Designing a nanobody against a Sphingobacteriaceae plasmid stabilization system protein

The starting design is a 123-residue nanobody: DVQLVESGGGLVQPGGSLRLSCAASGFIFSIYSMSWFRQAPGKEREFIGAIKSSGGSTYYADSEKGRFTISRDNSKNTLYLQMNSLRPEDTAVYYCAAKFVMNSVGEDFYQYWGQGTLVTVSS

Its target is a plasmid stabilization system protein from Sphingobacteriaceae: MYNIRFHPAAETEYLEAYQWYEERLEGLGQRFSHAVEKQISLISKKPEQYQLKKRDCRESKVEVFPYIIVFKMYPERNEILITAIFHTSRKPVKKFRK

Here is the predicted structure of the unmutated complex.
């Protein structure tokens, strides 16, 4: 099981998404955060099952919500860096971060 | 500005109880997992336990099972540590810390830290 670290930009994206959903309906942000936590837990157990994309990044869909978790593996440190919490409808110039 | 401020520390006799609080501000408390750590003089900082963002699930270090209880009140942005049957070896500075996901206990994975509150257990 890999340890999870967040890139600061991914933290910001996560907080913005949470706030957006909570503004639409009280409690919806919490449902979003639960789905993200569930998906990160799955990623941490078998991250190599997710297809490798550009810049050594991998993607995992958040269940129900139109968001993708973008991450990098660092097997030598037993770490995963969450690089983005990204809305699937955006045109992301920063989707794949270092 | 993100702040975590511990309070409730002090001098207590062996066998006594103490309740620590950690007041959070400057971030959305309800989406963070929260943890307690402590550091005794001359020792490395050690993990005590953690609680999920929802408050529904807790995890404790094996050495602390049964005497300490972690809880949180998301409406008050506050984390708690109830310590019972205190012993002199519980003397330490107690820290609260925050991270998004409760899947690791290493201190390097925590995004925010409090400044600590001193607990002294002595007769």
């Amino acid at each position: 099981m890999y340890n999870i670290r967040f890139h600061p930009a991914a933290e910001t994206e996560y907080l913005e998404a949470y706030q957006w959903y909570e503004e639409r309906l009280e409690g919806l942000g919490q449902r979003f955060s639960h789905a993200v936590e569930k998906q990160i837990s799955l990623i941490s157990k078998k991250p190599e099952q997710y297809q490798l994309k550009k810049r050594d990044c991998r993607e995992s869909k958040v269940e129900v919500f139109p968001y993708i978790i973008v991450f990098k593996m660092y097997p030598e440190r037993n770490e995963i860096l969450i690089t983005a919490i990204f809305h699937t409808s955006r045109k992301p110039v920063k989707k794949f971060r270092k | 500005d993100v702040q975590l401020v511990e309070s409730g520390g002090g001098l207590v006799q062996p066998g006594g109880s103490l309740r620590l609080s950690c007041a959070a501000s400057g971030f959305i408390f309800s989406i963070y997992s929260m943890s307690w750590f402590r550091q005794a003089p001359g020792k490395e900082r050690e993990f005590i336990g953690a609680i999920k963002s929802s408050g529904g699930s807790t995890y404790y270090a094996d050495s602390e099972k049964g005497r300490f209880t972690i809880s949180r009140d998301n409406s008050k942005n506050t984390l708690y540590l109830q310590m019972n049957s205190l012993r002199p070896e519980d003397t330490a500075v107690y820290y609260c810390a925050a991270k998004f996901v409760m899947n690791s206990v290493g201190e390097d994975f925590y995004q925010y830290w409090g400044q600590g509150t001193l607990v002294t257990v002595s007769s």

All structures and binding outcomes here are computed, not measured. Numbering runs sequentially along each chain, without an antibody scheme.

The binder's CDR3 lies along a target strand, with Asn103, Ser104, Asp108 and Phe109 meeting the stretch from target Tyr2 to Arg5. Binder Phe100 nestles between target Phe6 and the helix bearing Glu11, Tyr14 and Leu15. CDR1 gathers around target Tyr18, and CDR2 hydrogen-bonds to target Glu37. Each round makes replacements in the best design so far.

1. Which is predicted to bind more strongly, the starting design or the S30T, D108N, F109R variant? The starting design. The variant cannot be placed reliably, so its contacts are unknown. Binder Phe109 originally rests against target Asn3, Arg5 and Glu79, and an arginine there may be repelled by Arg5.

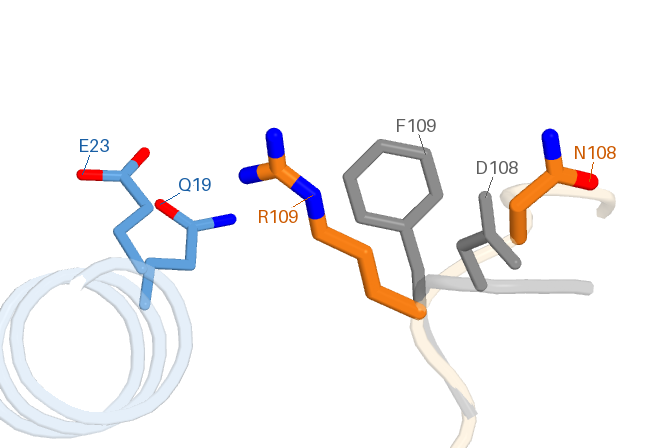
F109R and D108N with target Gln19 and Glu23, the old binder overlaid on the new pose; old side chains are gray, new ones orange and target residues blue. Throughout, dashed lines are the polar contacts of just the one model drawn; the description keeps to bonds found in a majority of the models.

2. Are S30D, F100K and F109L an upgrade for binding? No, they are a large predicted downgrade, and no trustworthy pose emerges. Lysine would put a charge where binder Phe100 meets target Phe6, Tyr14 and Leu15, a plausible cost, though the other replacements may contribute.

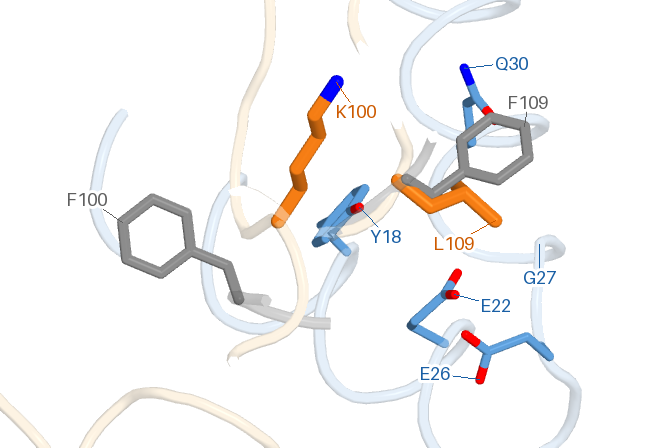
F100K and F109L, overlaid on the new pose, with target Tyr18, Glu22 and Glu26.

3. If the binder carries I31S, F100R and F109D, does binding get stronger? No, it is predicted to weaken, and the placement is uncertain. Each replacement turns a hydrophobic contact residue polar or charged, probably sacrificing packing on both the target's helix and its strand.

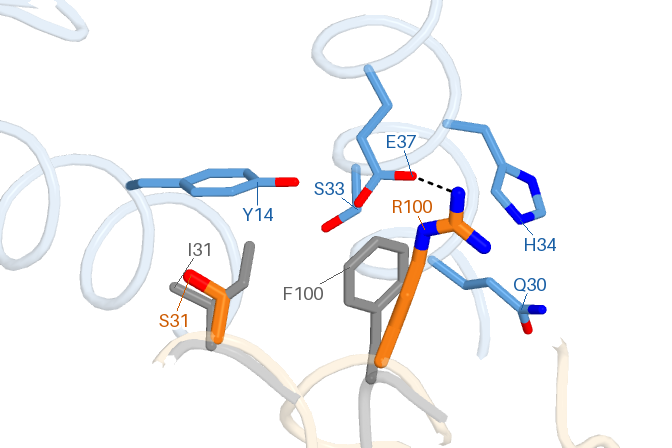
F100R and I31S, overlaid on the new pose, with target Tyr14, His34 and Glu37.

4. Is the F100I, N103W, D108E variant worse at binding than the starting design? Yes, it is computed to be worse, with no dependable pose. Bulky tryptophan may be unable to reproduce the hydrogen bond from binder Asn103 to the backbone of target Tyr2.

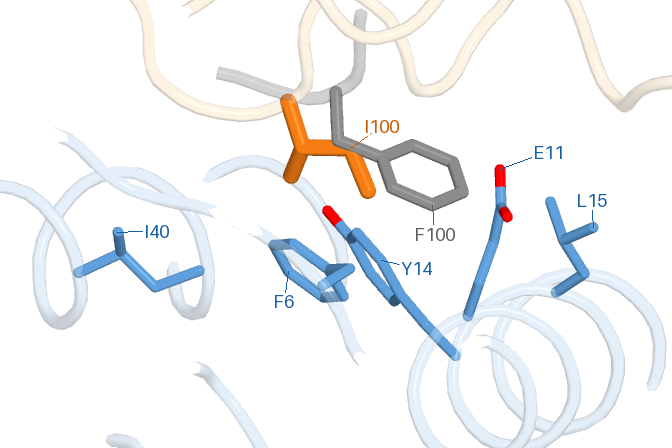
F100I with target Phe6, Glu11, Tyr14 and Leu15.

5. How is binding affected by I31V and F109Y? Positively, in the prediction, and both are kept. Binder Tyr109 preserves the ring's packing, reaches target Ile4 and adds a hydrogen bond to Glu79, a natural partner for a hydroxyl. Binder Val31 retains target Leu15 and Tyr18 and picks up Tyr14. Either replacement could account for the gain.

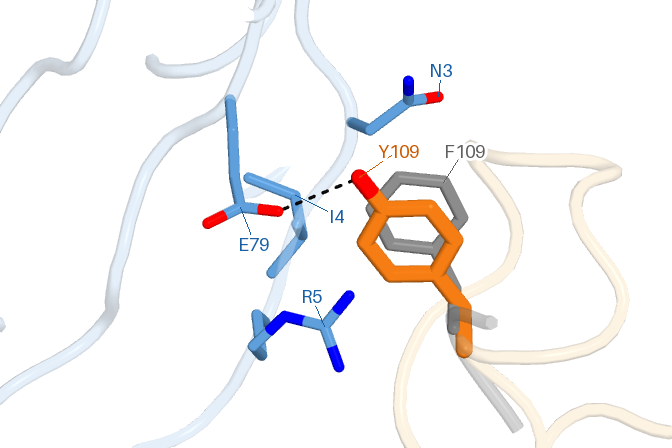
F109Y with target Asn3, Ile4, Arg5 and Glu79.

6. Where does the S54R, F100W, Y109F variant belong: stronger, weaker or unchanged? Far weaker, as modelled, and without a settled pose. Phenylalanine lacks the hydroxyl for target Glu79, while tryptophan may be too large for the space between target Phe6 and Tyr14.

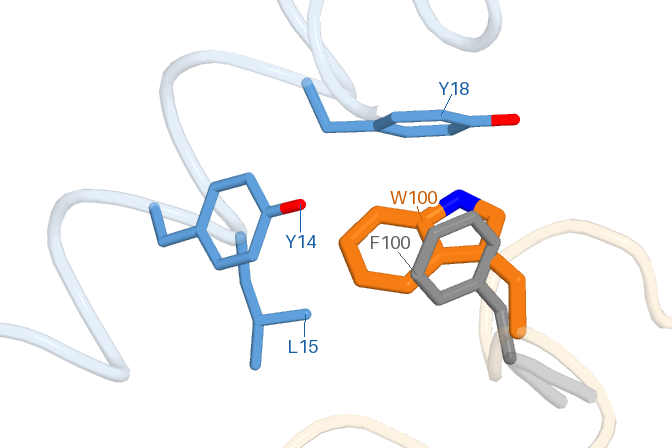
F100W, overlaid on the new pose, with target Tyr14, Leu15 and Tyr18.

7. Which binds more strongly, the I28R, V31L, S54T, S104R variant or the best design so far? The latter, by a wide predicted margin. The variant yields no reliable contacts, but replacing binder Ile28 and Val31 may disturb their hydrophobic fit around target Tyr18.

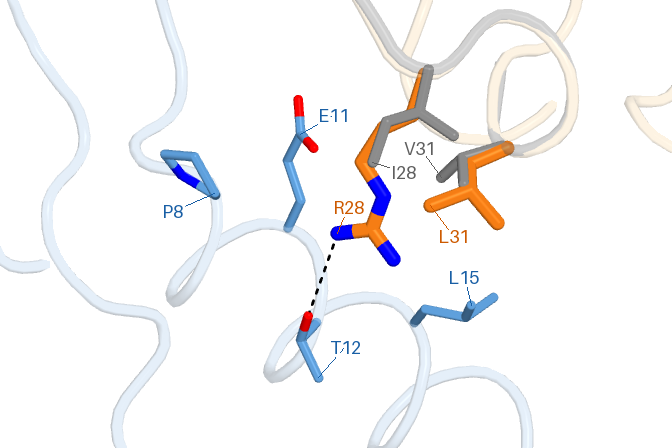
I28R and V31L, overlaid on the new pose, with target Glu11, Thr12 and Leu15.

8. Do S54H, Y109H and Q111R amount to an upgrade? No, a predicted downgrade, so the round 5 design stays. With the pose in doubt, one tentative explanation is that histidine covers target Asn3, Ile4, Arg5 and Glu79 less well than tyrosine.

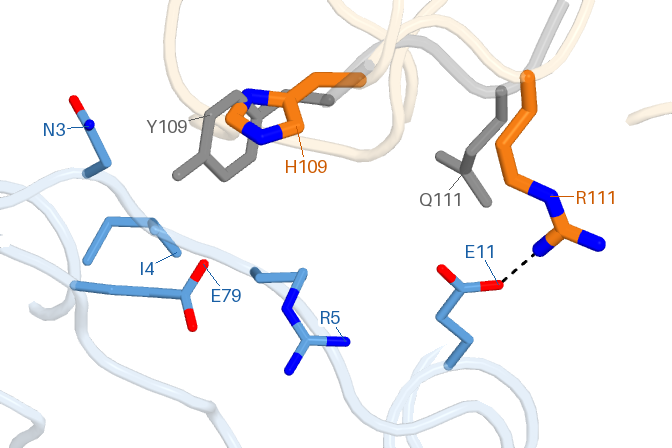
Y109H and Q111R with target Arg5, Glu11 and Glu79.

9. If the binder carries M102Y and D108N, does binding strengthen? Yes, it is expected to, and both carry forward. Binder Met102 has no steady partner, whereas Tyr102 lies against target Phe6, Tyr14, Glu37 and Ile40 and hydrogen-bonds to Tyr14 and Ser33. Binder Asn108 keeps the backbone bond to target Arg5. The nanobody shifts, its Tyr32 bonding to target Glu11 as its Ile28 and Ser30 leave target Tyr18. The tyrosine's contacts look useful, but its effect is not isolated.

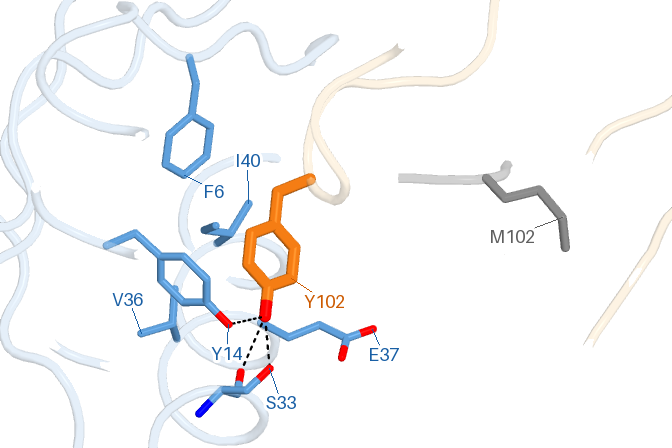
M102Y, overlaid on the new pose, with target Phe6, Tyr14, Ser33 and Glu37.

10. Is the F100L, Y102F, N103I variant worse than the best design so far? Yes, its predicted binding is worse. In a shifted pose, binder Leu100 keeps the phenylalanine's partners, but Phe102 loses the tyrosine's contacts. Binder Ile103 touches target Met1, Ile4 and Ser41, yet lacks asparagine's hydrogen bond to the backbone of target Phe6. Either loss could matter.

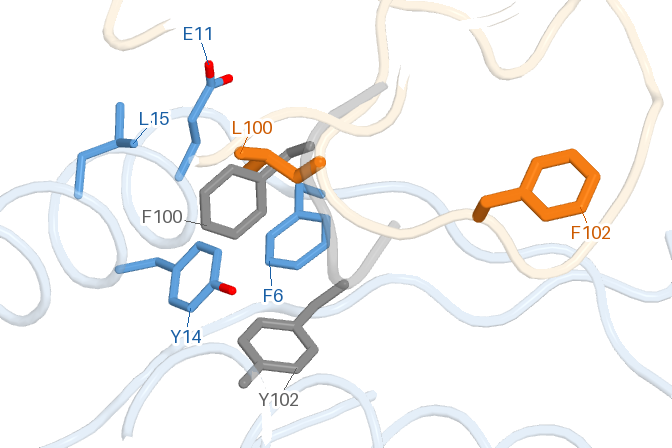
F100L and Y102F, overlaid on the new pose, with target Phe6, Glu11 and Tyr14.

11. How do G55D and Q111R affect binding? Negatively, by prediction, so the round 9 design stays. Binder Arg111 turns a hydrogen bond with target Glu11 into a salt bridge, while binder Asp55 finds no steady partner. The pose also moves, parting binder Tyr32 from target Glu11 and binder Tyr102 from target Tyr14, which may outweigh the new pairing.

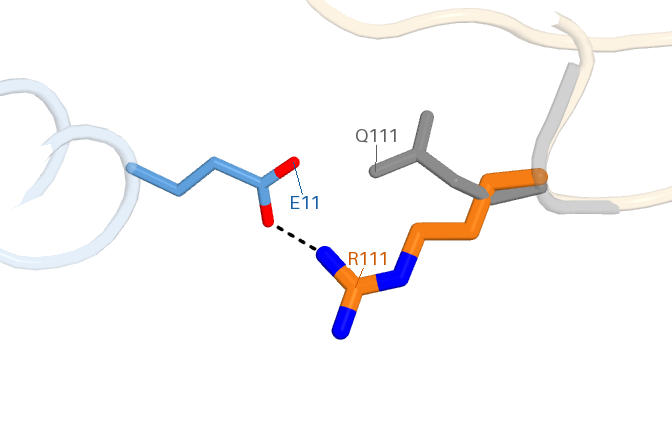
Q111R, overlaid on the new pose, with target Glu11.

12. Do S30N, F100L, Y102F and Q111R give a stronger binder, a weaker one or no change? A stronger one, as computed, and all are kept. Binder Leu100 holds target Phe6, Glu11 and Tyr14, and binder Arg111 forms the Glu11 salt bridge. Binder Phe102 again disengages, but the pose shifts so that CDR1 gains helix packing, with its Asn30 grazing target Tyr18. Comparison with round 10 suggests that keeping binder Asn103, adding S30N and Q111R, or both, makes the difference.

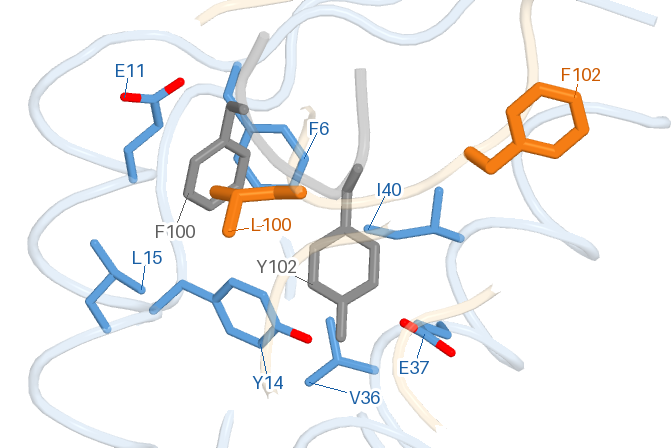
F100L and Y102F with target Phe6, Tyr14, Glu37 and Ile40.

13. Which ranks higher for binding, the L100G, N103T variant or the best design so far? The best design so far is predicted to be far stronger. The variant has no convincing placement. Glycine removes the side chain between target Phe6 and Tyr14, and threonine may be too short to bond to the backbone of target Tyr2 and Ile4 as asparagine does.

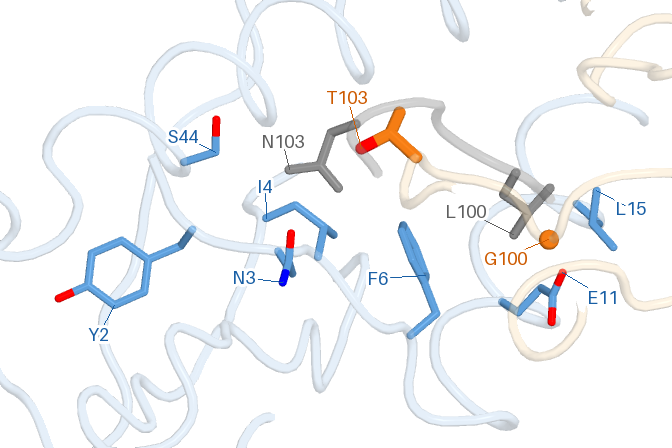
N103T and L100G with target Tyr2, Ile4, Phe6 and Glu11.

14. Is the I28E, V101A, Y109F variant an upgrade? No, it is a modelled downgrade. Binder Glu28 keeps target Tyr18 but loses Leu15 and Gln19. Binder Ala101 touches target Ile4 in place of Phe6, Glu37 and Ile40, and binder Phe109 cannot hydrogen-bond to target Glu79. New bonds elsewhere in CDR3 apparently fail to compensate.

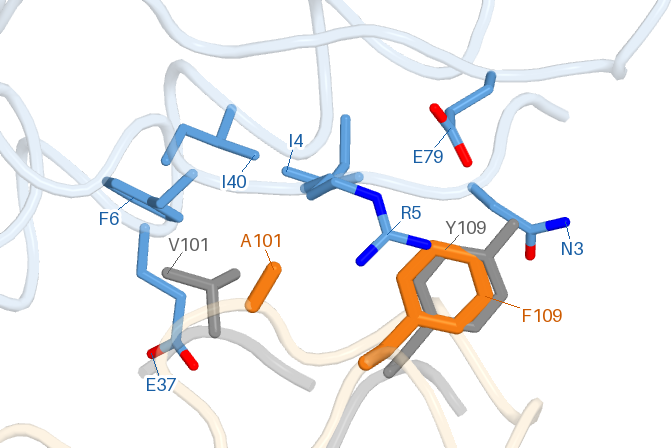
Y109F and V101A with target Ile4, Phe6, Ile40 and Glu79.

15. With K99L, V101I, S104N and Y109E, does binding get stronger? No, it is expected to weaken, so the round 12 design stays. Binder Ile101 keeps valine's partners. Binder Glu109 gains a salt bridge to target Arg5 but gives up Asn3 and Glu79, and the binder's residues 103 and 104 also lose strand contacts. One charge pair seems a poor exchange for that coverage.

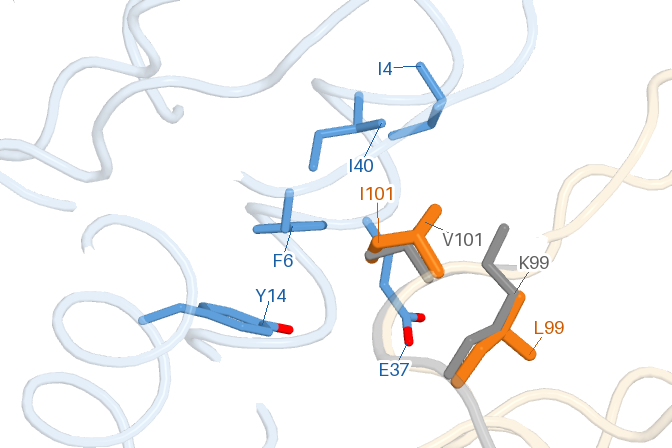
V101I and K99L with target Ile4, Phe6, Glu37 and Ile40.

16. Is the K52R, G55D, G106D variant worse than the best design so far? No, it is predicted to bind better, and all three carry forward. Previously without steady partners, binder positions 52 and 55 now brush target Glu37 and His34 respectively, while binder Asp106 stays clear. The benefit may be indirect, since binder Tyr32 and Ser54 gain hydrogen bonds to target Glu11 and Glu37.

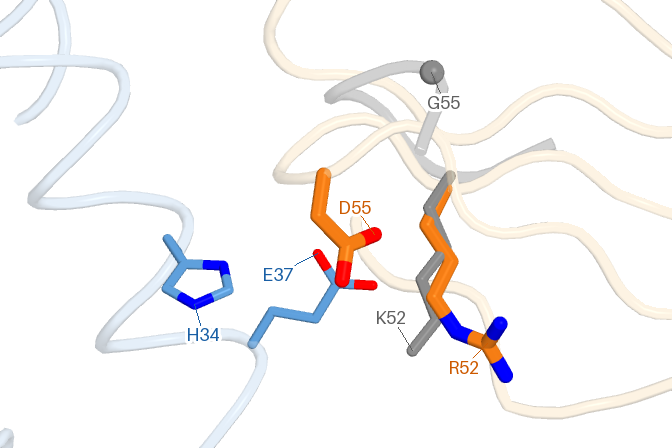
K52R and G55D with target His34 and Glu37.

17. How is binding affected by I28P, K99I and S104T? Positively, according to the prediction, and they are kept. Binder Pro28 only skims target Leu15, giving up isoleucine's packing on Tyr18 and Gln19. Binder Ile99 loses lysine's bond to the backbone of target Ile4. Binder Thr104 preserves the bond to target Asn3, and binder Ser54 gains contact with target Ser33. These contacts do not readily explain the improvement.

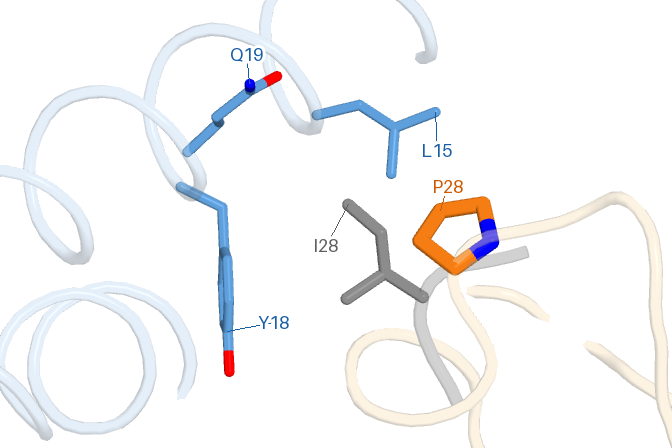
I28P with target Leu15, Tyr18 and Gln19.

The round 17 design is the overall best, with a confidently modelled interface and far better predicted binding than the start: DVQLVESGGGLVQPGGSLRLSCAASGFPFNVYSMSWFRQAPGKEREFIGAIRSSDGSTYYADSEKGRFTISRDNSKNTLYLQMNSLRPEDTAVYYCAAILVFNTVDENYYRYWGQGTLVTVSS

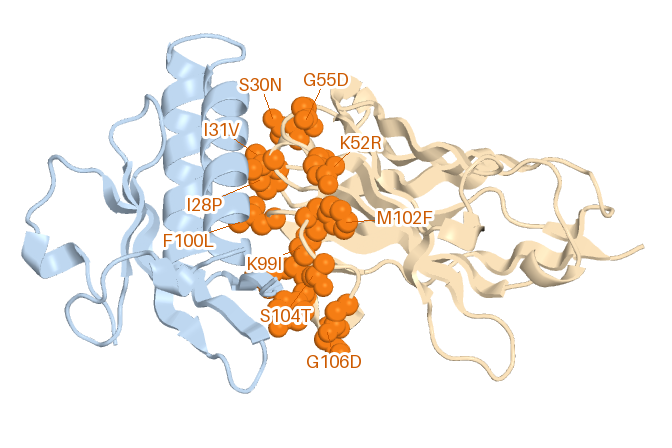
The whole final complex, with the target pale blue, the binder pale orange and side chains that differ from the start as orange spheres.

For this target, the predictions favor a hydrophobic center edged with hydrogen bonds. Leucine or phenylalanine at binder position 100 fits against target Phe6 and Tyr14, valine at 101 covers target Phe6 and Ile40, and valine at 31 meets the helix around target Leu15. Along the strand, they favor binder Asn103 for backbone bonds, a small hydroxyl side chain at 104 for target Asn3, and binder Tyr109 for ring packing plus a bond to target Glu79. The target's Glu11 takes polar partners in binder Tyr32 and Arg111, as its Glu37 does in binder Ser54.

The predictions disfavor variants with a charge, glycine, isoleucine or tryptophan at binder position 100, alanine at 101, a charge at 28, or replacements of Asn103 or Tyr109. Because replacements come in groups, these are patterns rather than isolated effects. They also argue against adding a salt bridge at the cost of surrounding packing and hydrogen bonds.